The target is bacterial 6-carboxy-5,6,7,8-tetrahydropterin synthase.

Target sequence: MFTVIKRMEISASHKLVLPYRSKCASLHGHNWIITVYCRSSRLNSEGMVVDFTRIKEVVTEKLDHQNLNEVLPFNPTAENIARWVCKQIPQCYKVEVQESEGNIVIYEKDRTEDEKE

Starting minibinder: GREEDEELEREFIRAAIKYRDTDATTEEGLELFEETERVAELIVERSDNEDLKRNVETAFEIMADDYERARREARQQ

Computed backbone of the complex, before any changes:
């Protein structure tokens, strides 16, 4: 079993749709740190679990230097972002999203999804 | 092809954003949710782009969870 980890920093703005008054309901920016965890017992024909460049493309092409409310069709909470990123990469089992220092969300796939291969 | 995929993706995002900005418990919210679902289904049916299909399926799953939560909460009041 091989595990690969790719840690990336992106710059993006967002606002949250909330039923209560909050500074998060106004557009604001973060330097997001997104860490993607992939694993497989099998390597591809190039000897990798998944190409690190592919992980970077999936995350940064969609999210980096963007207003997340314009590019993602859901409320762009750290939780929803973590779930969305994780599901874009078949070998991914966990994503950590740091919205700001001290504010970290982890999404992990169900064990059933990991065992579907 | 690629041009059709891009047009359908734009249509999905536009419909989903309208839904996101609408009260899910209203008739308008239901109509927008169903329209978004129809576009997601078209993309899954017609596209050979596996990345696009994963993007759309996941986005719609998140929306569906939000929709069901909002309607469940409304019924409990």
């Amino acid at each position: 079993m091989f595990t690969v980890i790719k840690r990336m920093e992106i710059s993006a703005s967002h606002k949250l749709v909330l039923p209560y008054r909050s500074k998060c309901a106004s557009l604001h920016g973060h330097n997001w740190i997104i860490t993607v965890y992939c694993r497989s017992s099998r390597l591809n024909s190039e000897g990798m679990v998944v190409d690190f460049t592919r992980i970077k493309e999936v995350v940064t092409e969609k999210l980096d230097h963007q207003n997340l409310n314009e590019v993602l069709p859901f409320n762009p909470t750290a939780e929803n972002i973590a779930r969305w990123v994780c599901k874009q990469i078949p070998q991914c089992y966990k994503v950590e999203v740091q919205e700001s220092e001290g504010n970290i969300v982890i999404y992990e796939k169900d064990r059933t999804e990991d065992e579907k291969e | 092809g690629r041009e059709e995929d891009e047009e359908l993706e734009r249509e999905f995002i536009r419909a989903a954003i309208k839904y996101r900005d609408t009260d899910a418990t209203t008739e308008e919210g239901l109509e927008l949710f169903e329209e978004t679902e129809r576009v997601a289904e078209l993309i899954v049916e017609r596209s050979d782009n596996e990345d696009l299909k994963r993007n759309v399926e996941t986005a719609f799953e998140i929306m569906a969870d939000d929709y069901e939560r909002a309607r469940r909460e409304a019924r409990q009041q």

Every structure and effect described here came from a computer prediction, and none was measured.

The first trial was R54S, and with it the binder was predicted to bind far less tightly than the starting design. The binder's Arg54, on helix 3, had rested against the target's Gln88 and Pro90 and hydrogen-bonded to the Gln88 backbone. Serine was probably too short to do the same, though the variant gave no reliable bound structure to inspect.

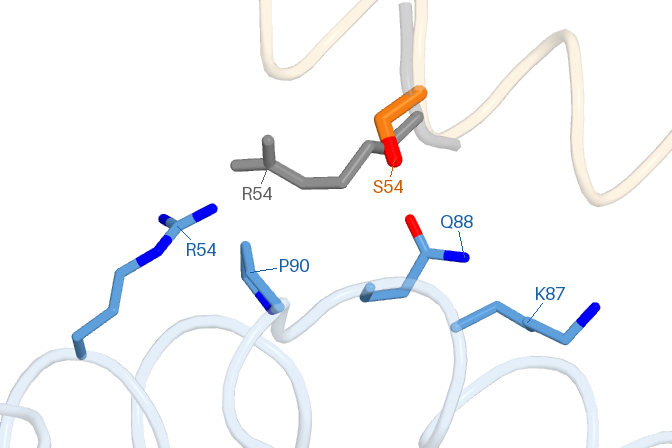
R54S beside target Arg54, Lys87, Gln88 and Pro90, with the old side chain gray, the new one orange and the target residues blue. In every panel, a dashed line is a polar contact in that particular model; the text counts only contacts that most of the models share.

Next came R54K/E61L, and predicted affinity fell sharply. Lysine kept the charge but lacked arginine's flat, hydrogen-bonding tip, while leucine could not replace the salt bridges from binder Glu61 to target Arg83 and Lys87. The complex was too uncertain to interpret, and either mutation could have been responsible.

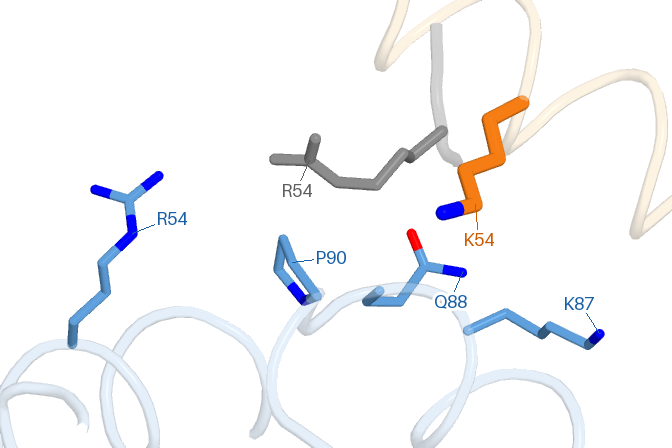
R54K with target Arg54, Lys87, Gln88 and Pro90.

Once R20K was in place, the binder was expected to bind more loosely. On helix 1, Arg20 had hydrogen-bonded to the backbone of the target's loop at Asn69 and Leu72. Lysine kept those bonds and also reached the Phe74 backbone, so the local contacts did not explain the drop. The cost may have lain elsewhere, as binder Arg54 and Asn55 lost hydrogen bonds to target Gln88.

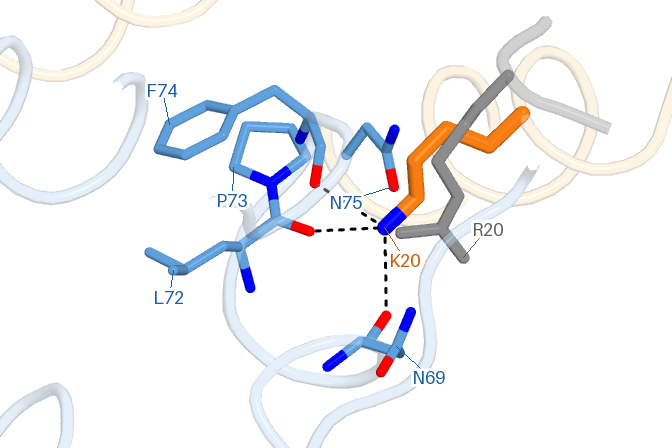
R20K with target Asn69, Leu72, Pro73, Phe74 and Asn75.

With E61K, modelled binding was much weaker, and the binder could not be placed with confidence. The mutation put a positive charge where glutamate had paired with Arg83 and Lys87 on a target helix, likely turning attraction into repulsion.

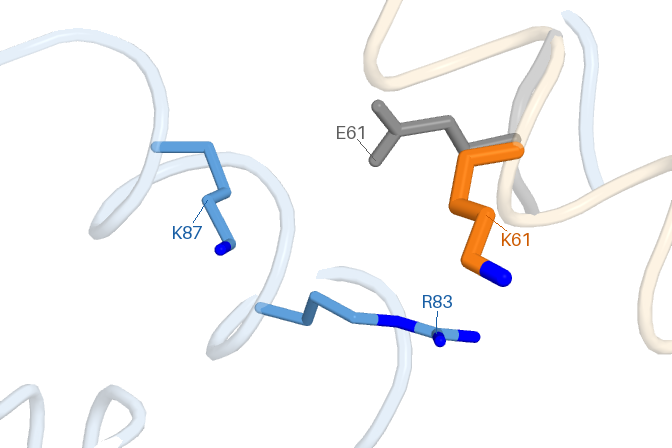
E61K with target Arg83 and Lys87.

The next variant was I62V, whose computed affinity dropped steeply. Binder Ile62 had nestled against target Phe74, Asn80 and Arg83. Valine is only one carbon smaller, which suggested that this spot needed isoleucine's full reach, although no dependable complex emerged to confirm it.

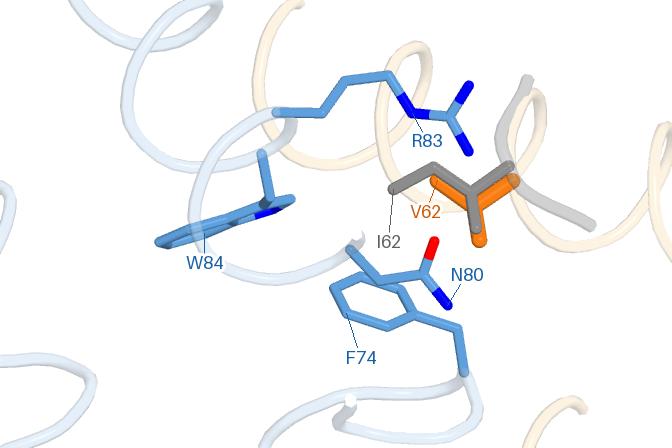
I62V with target Phe74, Asn80, Arg83 and Trp84.

After D51N/T58S was introduced, the predicted grip loosened. At binder position 51, a salt bridge to the target's Arg54 became a hydrogen bond. At position 58, serine still bonded to target Gln88 but, lacking threonine's methyl group, no longer leaned on Trp84. Binder Glu61 also lost its pairing with target Arg83. Any of these could have mattered, and the starting design remained the current lead.

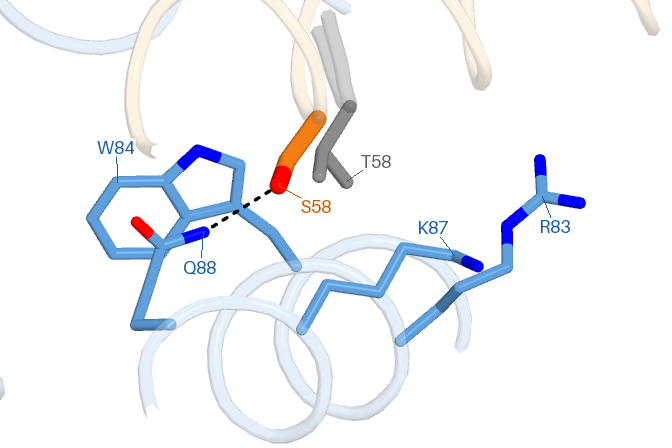
T58S with target Arg83, Trp84, Lys87 and Gln88.

With A59S, the binder was predicted to bind more tightly. Serine sat against target Pro73 and Phe74 just as alanine had. The visible change came a helical turn away, where binder Asn55 traded a hydrogen bond to target Gln88 for one to Trp84. The added hydroxyl may have encouraged that rearrangement without crowding the loop. This variant became the current lead.

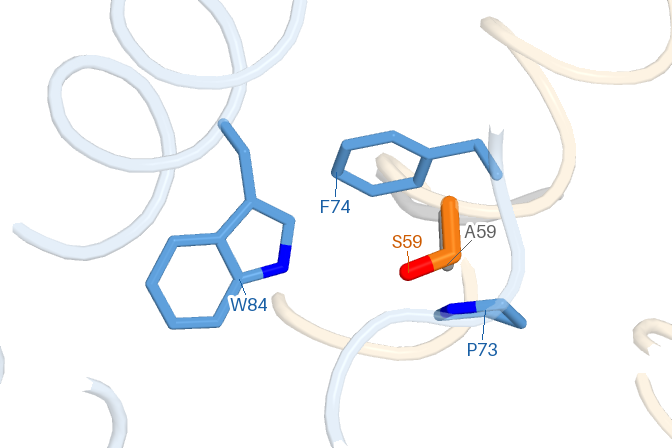
A59S with target Pro73, Phe74 and Trp84.

E7R/I17K followed, and predicted affinity rose above that of the current lead. On helix 1, Ile17 had only grazed the target. Lysine formed a salt bridge with target Glu70, hydrogen-bonded to its backbone and lay against Pro73, putting both its charged tip and its greasy stem to use. Binder position 7 made no lasting contact before or after, so I17K was the likelier cause, though it was never tested alone. Both mutations were carried forward.

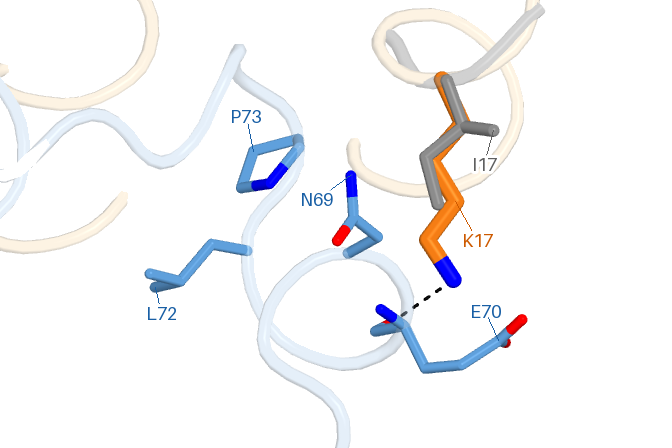
I17K with target Asn69, Glu70, Leu72 and Pro73.

Once N55F was made, the binder was expected to hold on less well. Phenylalanine kept the packing against target Trp84 and added contact with Pro73, but it could not reproduce asparagine's hydrogen bond to Trp84. That polar interaction seemed to be worth more than the extra hydrophobic surface.

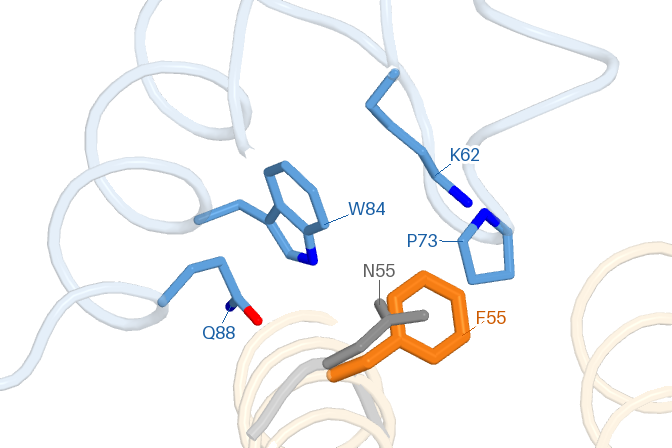
N55F with target Lys62, Pro73, Trp84 and Gln88.

With A16F/E61D, modelled binding weakened. Binder Ala16 had touched target Pro73, and phenylalanine reached Phe74 as well. Although other contacts appeared, binder Lys17 and Arg20 lost hydrogen bonds to the target backbone, perhaps displaced by the ring. Meanwhile, the shorter aspartate at position 61 gave up the salt bridge to target Lys87. The two effects could not be separated.

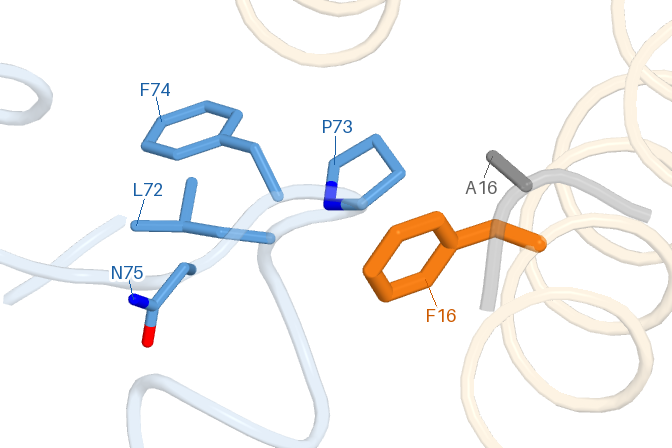
A16F with target Leu72, Pro73, Phe74 and Asn75.

The next trial paired F12Y/N55L, and computed affinity fell far below that of the current lead. Binder Phe12 had merely brushed target Pro73, and tyrosine found no stable contact. Leucine at position 55 hardly met target Trp84 and Gln88, where asparagine had made hydrogen bonds. That looked like the larger loss, though the tyrosine may have contributed.

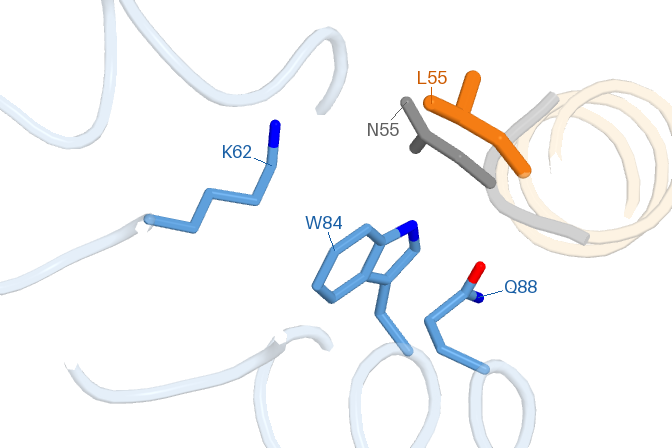
N55L with target Lys62, Trp84 and Gln88.

When K17L/E61K went in, the binder was predicted to bind far more loosely, with no trustworthy bound arrangement. Leucine removed the charge that had paired with target Glu70, while lysine replaced the acidic partner of target Lys87. E61K had already been very costly alone, so this trial said little about K17L.

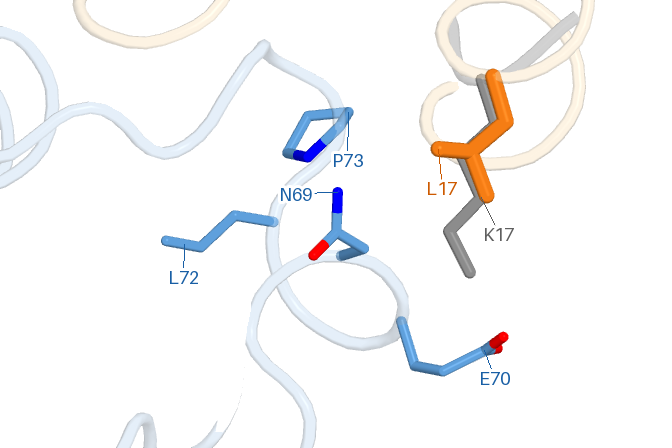
K17L laid onto the earlier design's pose, with target Asn69, Glu70, Leu72 and Pro73.

With M63I, the binder was expected to bind more tightly. Met63, on helix 3, had made no consistent contact, and isoleucine only skimmed target Pro73 and Phe74. So light a touch did not readily explain the gain, though a less flexible side chain may have steadied the edge of the interface. M63I joined the current lead.

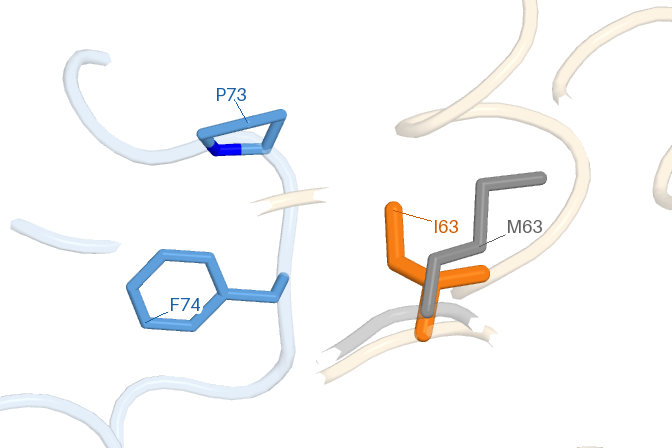
M63I with target Pro73 and Phe74.

N55F was then tried on this updated design, and predicted affinity decreased greatly. The ring contacted target Lys62, Pro73 and Trp84, but asparagine's hydrogen bond to Trp84 was again missing. As before, broader packing apparently could not stand in for a well-placed polar group.

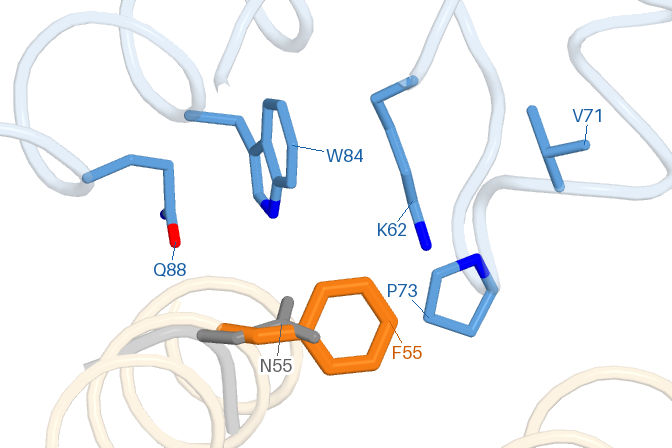
N55F with target Lys62, Val71, Pro73, Trp84 and Gln88.

Once R69A was introduced, modelled binding stayed about as before. Neither arginine nor alanine at this helix 3 position engaged the target steadily. Some contacts slipped elsewhere, including the salt bridges from binder Lys17 to target Glu70 and from binder Glu61 to target Arg83, without an evident cost. The mutation was not kept.

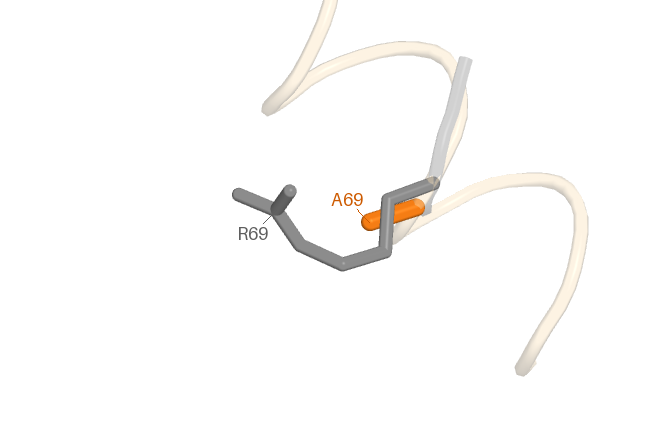
R69A, with no target residue close enough to be drawn.

With T58A, the binder was predicted to bind less tightly. Its Thr58 had lain against target Trp84 and Lys87, whereas alanine reached only Trp84. Nearby, binder Asn55 lost its packing and hydrogen bond with that tryptophan, suggesting that threonine both filled space and supported its neighbor.

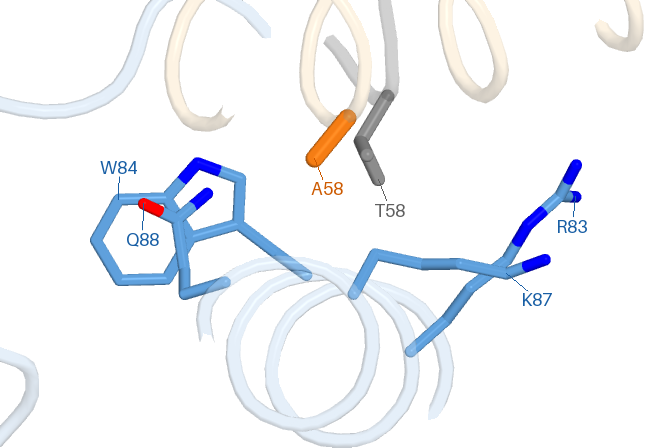
T58A with target Arg83, Trp84, Lys87 and Gln88.

For I62D, computed affinity was far lower than that of the current lead, and no convincing complex formed. Binder Ile62 had fitted among target Phe74, Asn80, Arg83 and Trp84. Burying a short, charged aspartate beside aromatic rings was probably too costly, even with an arginine nearby.

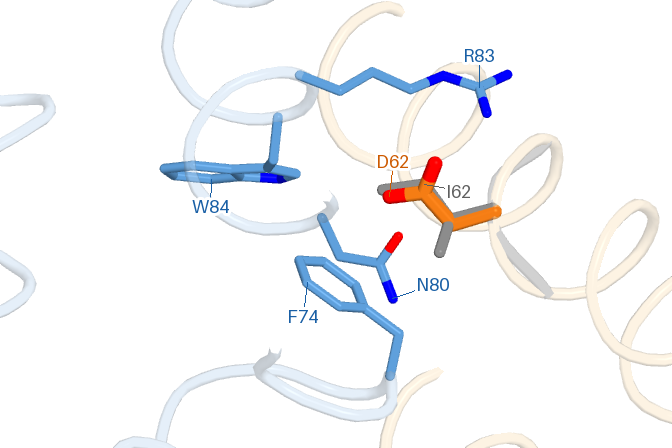
I62D laid onto the earlier design's pose, with target Phe74, Asn80, Arg83 and Trp84.

The best design overall carried E7R/I17K/A59S/M63I. It had a confidently modelled interface and was predicted to bind far better than the starting design.

Final sequence: GREEDERLEREFIRAAKKYRDTDATTEEGLELFEETERVAELIVERSDNEDLKRNVETSFEIIADDYERARREARQQ

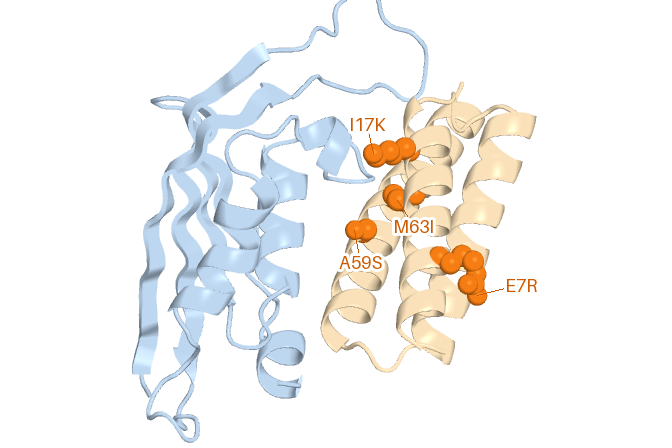
The whole final complex, with the target pale blue, the binder pale orange and the side chains changed by E7R/I17K/A59S/M63I as orange spheres.

The predictions favored a binder with a snug hydrophobic center and matching charges around it. On helix 3, that meant Ile62 against target Phe74 and Trp84, Thr58 against Trp84 and Lys87, a polar Asn55 bonding to Trp84, and a small serine at position 59 beside Phe74. Isoleucine was preferred to methionine at position 63, for less obvious reasons. Acidic side chains met the target's basic ones, with binder Glu61 facing Arg83 and Lys87, binder Asp65 facing Arg83, and binder Asp51 facing the target's Arg54.

Long, positive side chains suited the target's exposed backbone. Arginine was favored at binder position 54, beside target Gln88, and at position 20, along the stretch from target Asn69 to Phe74. The best design also placed Lys17 opposite target Glu70. The changes to avoid, by these predictions, were shrinking or charging binder position 62, reversing the charge at 61, making 55 hydrophobic, and shortening Arg20, Arg54 or Thr58.